Engineer: This site on a bacterial 3-hydroxyacyl-ACP dehydratase mixes exposed backbone, charged side chains and small nonpolar patches. How can a nanobody cover it while replacing the hydrogen bonds those polar groups make with water?

The target sequence: MSILIEEVSLAAVTNVTIDEKGRHSRTFRFPAGFVGFGGHFPDQAILPGVVQLVAAQNVAQNGPAADKVLKRVENAKFLLRIGPKEDVCVSCRFSQKGNETVAETRVECNRGVAALFNLVYSTGSEES

The starting nanobody: QVQLQESGGGLVQPGGSLRLSCAASGSTLSNYMNGWYRQPPGKQREWVATISTGGSISYADSVKGRFAISRDNAKNTVYLQMNDLKPEDTAVYYCNAQGGDDFSWGQGTQVTVSS

The two are predicted to dock like this:
């Protein structure tokens, strides 16, 4: 199991919750010593996009994407930098396109939407 | 717009079983991704299980092996069979239907697991 996956899970400060419109969300806070910052705390550490993708998968796996295989990431936009110790709210809205489950993902911080992307999942019987 | 009505909740002892039903009207339920969610006392709503339009099923880890979601298209109904119930399963259970821009919750049914 990847150390990054475990460390992202440990950075969760809430459970996954679901709002009135079915959006699954979880808040994370990455400490200054978080492994994704390379083990050192530089003056301007930035949360890597790959960490944001892992956090989104953590949220999606507490929903319709559970036990499915991530096939691709679509329409990624990274709009704001996120530093250590910020509250990072990651949320997913799910839809079905054919045999694929799509987690439409928003990453938010106190300054607004920091990233948008779609996680596209299918059953584990195929490779894409 | 699809309307959803849950039923089948009640009081049960630990280790017991209940079957929840979610009857749909106003649209065909199999056109939607259908799910069961729950809200424990004093806590926020959490995901339990989903059945996709194509019939693929996912469960929350806390209920795997104990709960089973199914759909009967002829009755336009989604079910949640709950076995080996535990006190932590106590919650109001909601079903939903979501697809495209459509989204509906049911009104909820109370499940209480207590000795």
């Amino acid at each position: 199991m990847s150390i990054l996956i475990e460390e992202v899970s440990l950075a969760a400060v809430t459970n996954v919750t679901i709002d009135e419109k079915g959006r699954h969300s979880r808040t994370f806070r990455f400490p200054a010593g978080f492994v994704g910052f390379g083990g050192h705390f530089p003056d301007q550490a930035i949360l890597p996009g790959v960490v944001q993708l892992v956090a989104a998968q953590n949220v999606a796996q507490n929903g319709p994407a559970a036990d499915k295989v991530l096939k691709r990431v679509e329409n990624a936009k990274f709009l704001l930098r996120i530093g250590p110790k910020e509250d990072v709210c990651v949320s997913c809205r799910f839809s079905q396109k054919g045999n694929e489950t799509v987690a439409e993902t928003r990453v938010e911080c106190n300054r607004g939407v920091a990233a948008l992307f779609n996680l596209v999942y299918s059953t584990g019987s195929e490779e894409s | 717009q699809v309307q959803l009505q849950e039923s089948g909740g009640g009081l049960v002892q630990p280790g017991g079983s209940l079957r929840l039903s979610c009857a749909a009207s106003g649209s065909t339920l199999s056109n939607y991704m259908n799910g069961w969610y729950r809200q424990p006392p004093g806590k926020q709503r959490e995901w339990v299980a989903t059945i996709s339009t194509g019939g693929s099923i996912s469960y929350a880890d806390s209920v795997k092996g104990r709960f089973a979601i199914s759909r009967d298209n002829a009755k336009n109904t989604v079910y949640l069979q709950m076995n080996d119930l535990k006190p932590e399963d106590t919650a109001v259970y909601y079903c939903n239907a979501q697809g495209g821009d459509d989204f509906s919750w049911g009104q909820g049914t109370q499940v209480t697991v207590s000795s």

Analyst: All structures and effects here are computed, not measured. Numbering runs sequentially along each chain, without an antibody scheme. Initially, the binder's framework meets target Ile18, Asn62 and Asp67, its CDR1 and CDR2 loops lie around target Pro64, Lys68 and Gln96, and CDR3 reaches target Lys21 and Phe94. Each step is compared with the parent sequence, the best design so far.

Engineer: What does Ser58Phe do in the binder's CDR2?

Analyst: It is predicted to weaken binding greatly. The serine hydrogen-bonds to the backbone of target Pro64 and Ala66, which a phenyl ring cannot do. The variant has no reliable placement, so its contacts are unknown.

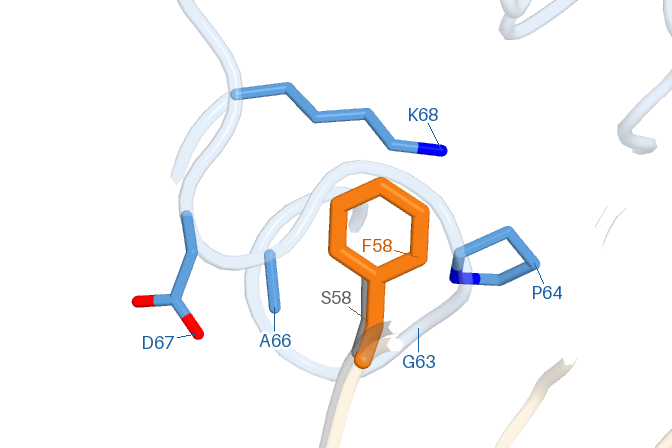
Ser58Phe overlaid on the parent pose near target Pro64 and Ala66, with the old side chain gray, the new orange and target residues blue. The close-ups each come from a single predicted structure, whose polar contacts are dashed; a bond that most other predictions lack is treated as absent in the text.

Engineer: And Ser56Arg+Ser58Asn, in the same loop?

Analyst: The modelled interface deteriorates sharply, leaving the pose uncertain. Binder Ser56 hydrogen-bonds to target Lys68, so arginine might bring charge repulsion, while asparagine may fit the backbone site poorly. Their effects cannot be separated.

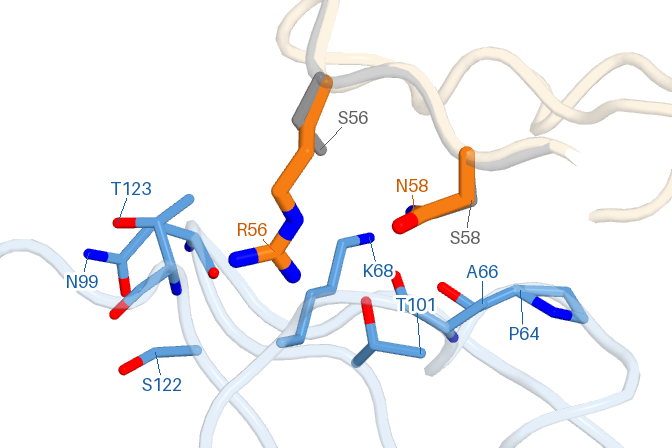
Ser56Arg+Ser58Asn overlaid on the parent pose near target Pro64, Ala66 and Lys68.

Engineer: What about Ser52Arg, also in CDR2?

Analyst: Predicted binding is weaker. Like serine, arginine touches target Gln96, and it also reaches Thr123 and hydrogen-bonds to the Pro64 backbone. But its positive charge sits near target Lys68, which loses its bond to binder Ser56. Repulsion plausibly outweighs the gains.

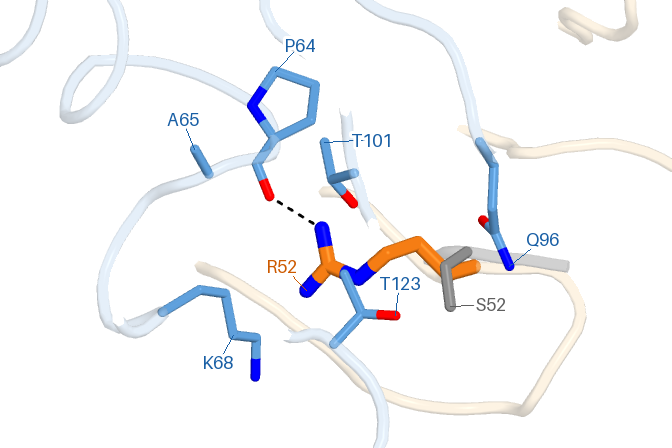
Ser52Arg among target Pro64, Lys68, Gln96 and Thr123.

Engineer: How does Ser56Gly fare?

Analyst: It is predicted to destabilize the complex. The hydroxyl that bonds to target Lys68 is gone, and glycine makes no lasting contact in its place.

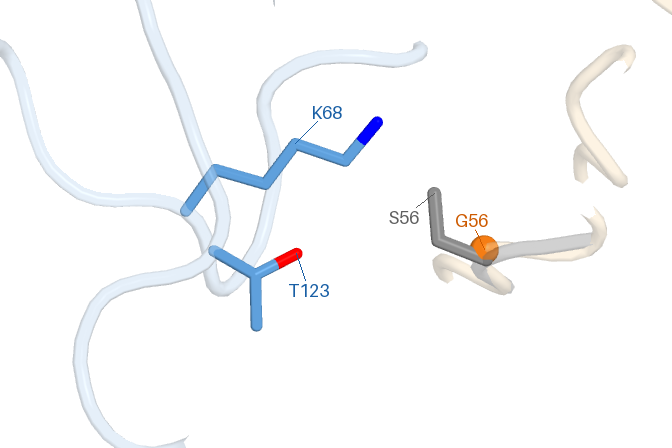
Ser56Gly beside target Lys68 and Thr123.

Engineer: What happens with Gly54Asn, in CDR2?

Analyst: The modelled interface improves, and this becomes the parent sequence. Glycine has no consistent partner, whereas the asparagine amide hydrogen-bonds to target Asn99. Binder Ser52 also gains a bond to target Gln96, suggesting a better-seated loop.

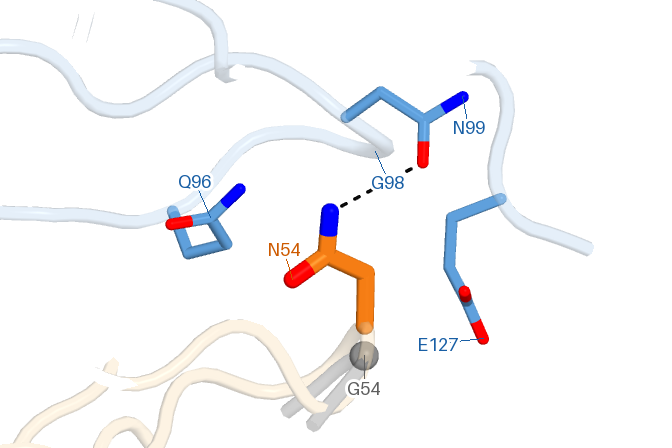
Gly54Asn near target Gln96 and Asn99.

Engineer: With Asn54 in place, what does Ser56Leu do?

Analyst: Predicted binding is much weaker. Leucine cannot hydrogen-bond to target Lys68 and only grazes Gln96 and Asn99. Those two also lose their bonds to binder Ser52 and Asn54, so the disruption appears to spread along the loop.

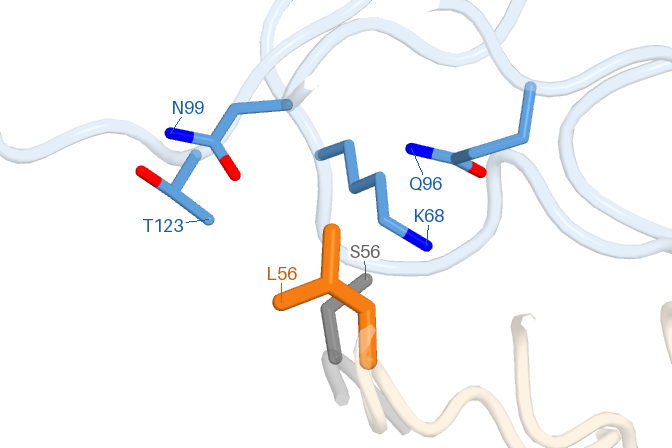
Ser56Leu near target Lys68, Gln96 and Asn99.

Engineer: And the smaller Ser56Val?

Analyst: This too is predicted to weaken binding greatly. Valine rests against target Lys68 and Thr123 without serine's hydrogen bond, and binder Met33 and Ser52 lose interactions with target Gln96. A new salt bridge from binder Asp101 to target Arg93 does not compensate. Position 56 seems to need a small polar group.

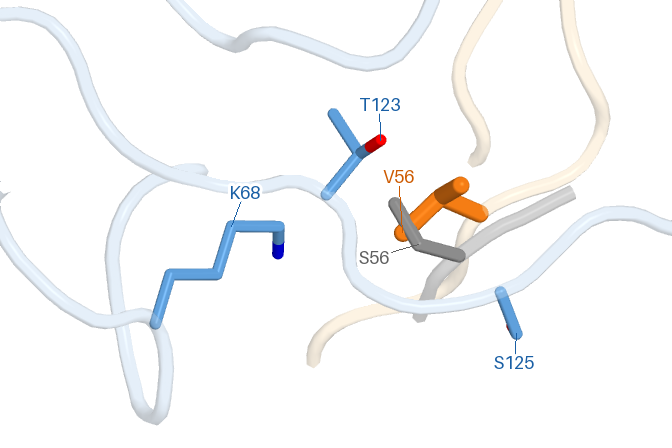
Ser56Val beside target Lys68 and Thr123.

Engineer: In CDR3, what comes of Gln98Tyr+Phe103Trp?

Analyst: The pair is predicted to destabilize the complex severely. In the parent, Gln98 bonds to the backbone of target Phe94, and Phe103 lies against target Glu20, Lys21 and Gly22. The larger rings may not fit, but with no dependable pose, neither can be singled out.

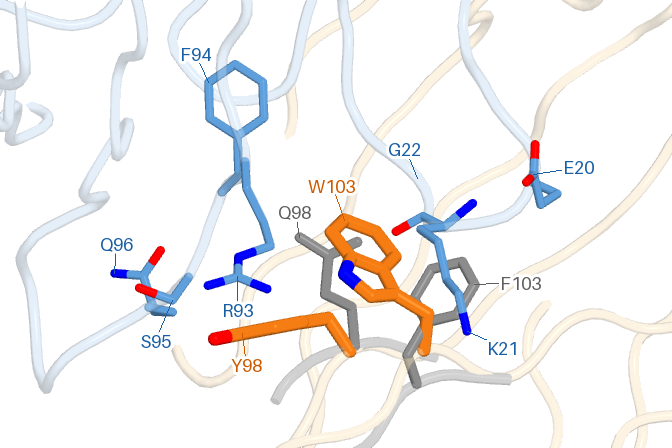
Gln98Tyr+Phe103Trp overlaid on the parent pose near target Glu20, Lys21, Gly22 and Phe94.

Engineer: What does Ser58Gly give?

Analyst: Much weaker predicted binding. Glycine forfeits the bonds to the backbone of target Pro64 and Ala66, merely brushing Ala66 and Asp67, and binder Ser52 loses hold of target Gln96. Since shrinking and enlarging both cost so much, the hydroxyl itself probably matters.

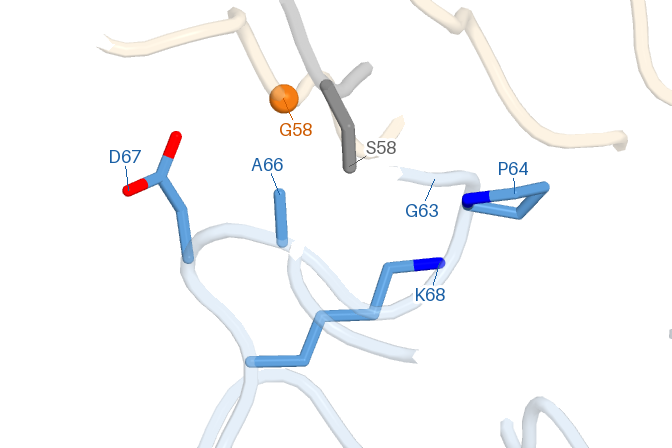
Ser58Gly beside target Pro64, Ala66 and Asp67.

Engineer: How about Met33Tyr in CDR1?

Analyst: The modelled interface deteriorates badly. Flexible methionine nestles among target Pro64, Phe94, Ser95 and Gln96. A rigid ring may not adapt to that space, though the variant's placement is too uncertain to tell.

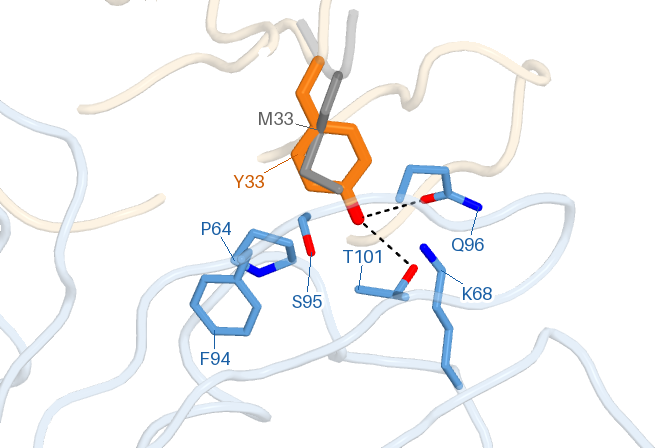
Met33Tyr near target Pro64, Phe94, Ser95 and Gln96.

Engineer: What is the effect of Asn54Leu?

Analyst: Predicted binding is far weaker. Leucine, similar in size, leans on target Gly98 and Asn99 but cannot keep the hydrogen bond to Asn99. Binder Ser52 loses its bond to target Gln96, though binder Asp101 pairs with target Arg93. Filling this space is apparently not enough.

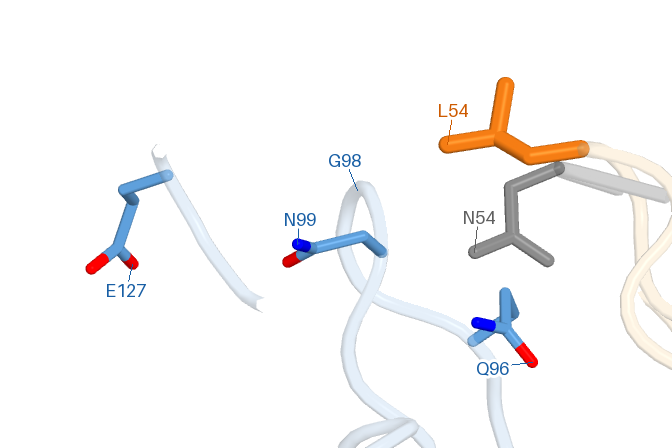
Asn54Leu beside target Gly98 and Asn99.

Engineer: And Ser58Phe, now on the Asn54 parent?

Analyst: Again it is predicted to weaken binding greatly, with no trustworthy pose. Asn54 evidently cannot make up for removing the hydroxyl that holds the backbone of target Pro64 and Ala66.

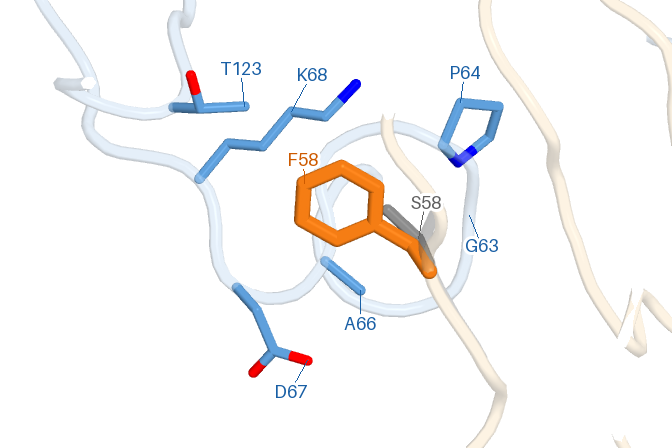
Ser58Phe overlaid on the parent pose near target Pro64 and Ala66.

Engineer: What does Ser52Tyr do?

Analyst: It is predicted to strengthen binding and is carried forward. Serine contacts only target Gln96. Tyrosine gives up that hydrogen bond but forms one to the Pro64 backbone and lies against Pro64, Gln96, Thr101 and Thr123. Binder Thr53 gains a backbone bond to target Gln96, while binder Met33 loses some packing. Tyrosine offers arginine's reach without its charge, which may explain the difference.

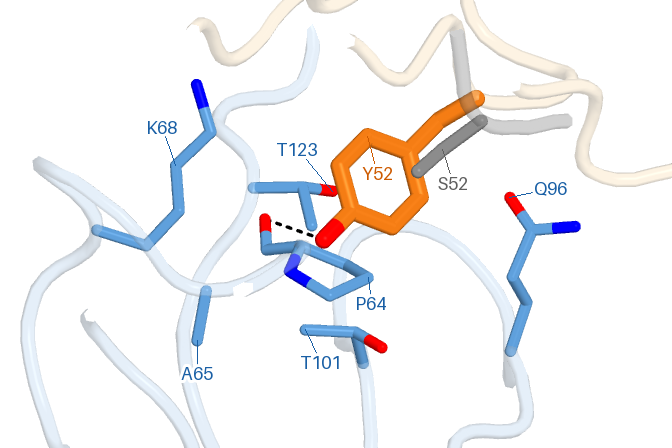
Ser52Tyr among target Pro64, Gln96, Thr101 and Thr123.

Engineer: With Tyr52 in the parent, what about Asn54Tyr?

Analyst: The modelled interface deteriorates greatly. In this parent, Asn54 hydrogen-bonds to target Asn99, Thr123 and the Gly124 backbone. Tyrosine trades those bonds for contact with Gly98 and Asn99, and binder Tyr52 and Ser56 lose interactions with target Thr123. As with leucine, packing seems a poor replacement for the amide.

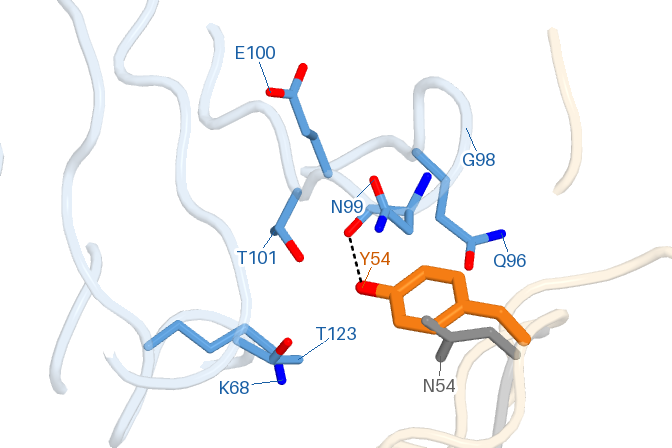
Asn54Tyr near target Gly98, Asn99 and Thr123.

Engineer: How does Tyr52Ser+Gln98Ala compare?

Analyst: Predicted binding is weaker. Serine regains its bond to target Gln96 but leaves Pro64, Thr101 and Thr123, while alanine drops the bond to the target Phe94 backbone. The earlier comparison at position 52 suggests the reversion contributes; the cost of Gln98Ala alone is unknown.

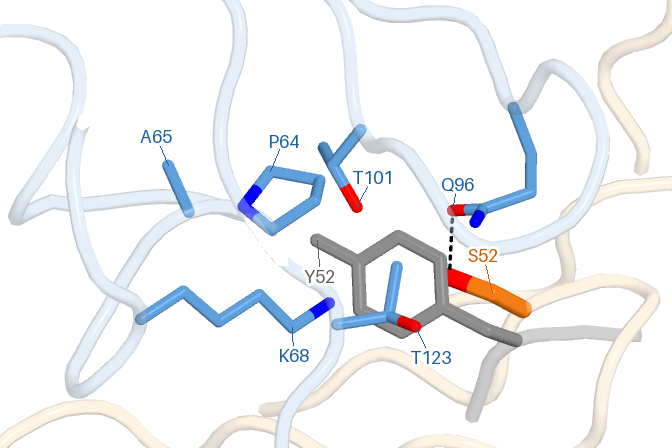
Tyr52Ser near target Pro64, Gln96, Thr101 and Thr123.

Engineer: And Tyr52Thr by itself?

Analyst: It is predicted to destabilize the complex. Of tyrosine's target partners, threonine touches only Gln96, and binder Thr53 loses its bonds to that residue. The hydroxyl probably sits on too short a side chain to reach the target Pro64 backbone.

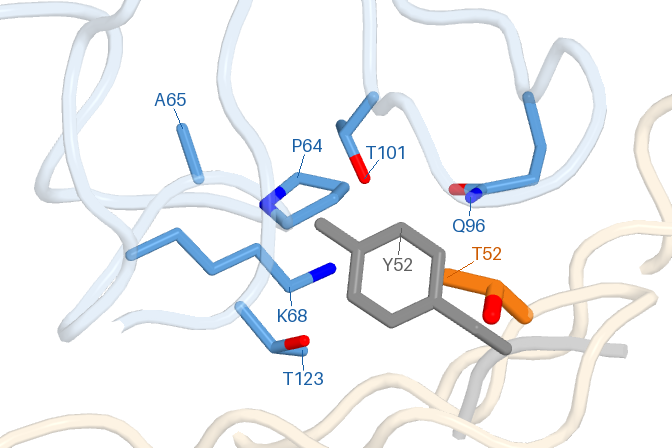
Tyr52Thr near target Pro64 and Gln96.

Engineer: What about Thr53Ser+Phe103Leu, spanning CDR2 and CDR3?

Analyst: Together they are predicted to stabilize the complex, and both are kept. Serine retains threonine's hydrogen bonds to target Gln96 with less packing, and leucine touches target Lys21 but no longer Gly22. Binder Met33 regains target Pro64, while binder Tyr37 loses a bond to target His24. These contacts do not clearly explain the gain, and neither substitution can be credited alone.

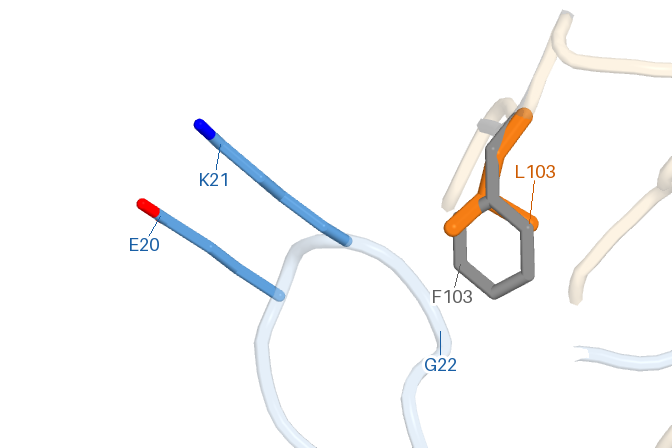
Phe103Leu beside target Glu20, Lys21 and Gly22.

Engineer: Which design is best overall?

Analyst: The one carrying Ser52Tyr+Thr53Ser+Gly54Asn+Phe103Leu. Its predicted binding is far stronger than the starting nanobody's, and its interface is modelled with confidence.

Its sequence: QVQLQESGGGLVQPGGSLRLSCAASGSTLSNYMNGWYRQPPGKQREWVATIYSNGSISYADSVKGRFAISRDNAKNTVYLQMNDLKPEDTAVYYCNAQGGDDLSWGQGTQVTVSS

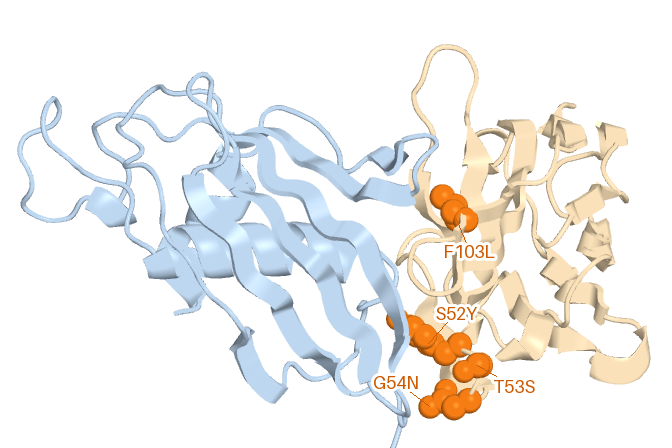
The whole final complex, with the target pale blue, the binder pale orange and the substituted side chains as orange spheres.

Engineer: So what does this target want from a binder?

Analyst: The predictions favor a CDR2 rich in uncharged hydrogen-bonding groups. Binder position 52 suits a long aromatic side chain with a hydroxyl, spanning target Pro64, Thr101 and Thr123. Position 54 suits an amide for target Asn99 and Thr123. Serines fit at 53 for target Gln96, at 56 for Lys68, and at 58 for the Pro64 and Ala66 backbone.

Outside CDR2, they favor keeping flexible Met33 and probably Gln98, with leucine accommodated at 103. Binder Tyr37, Arg45, Trp47 and Trp105 provide further contact, and binder Lys64 and Asp101 form salt bridges with target Asp67 and Arg93, though none of these is varied here.

The predictions argue against positive charge near target Lys68, glycine or hydrophobic side chains at binder positions 54, 56 and 58, tyrosine at 33, and enlarging 98 and 103 together.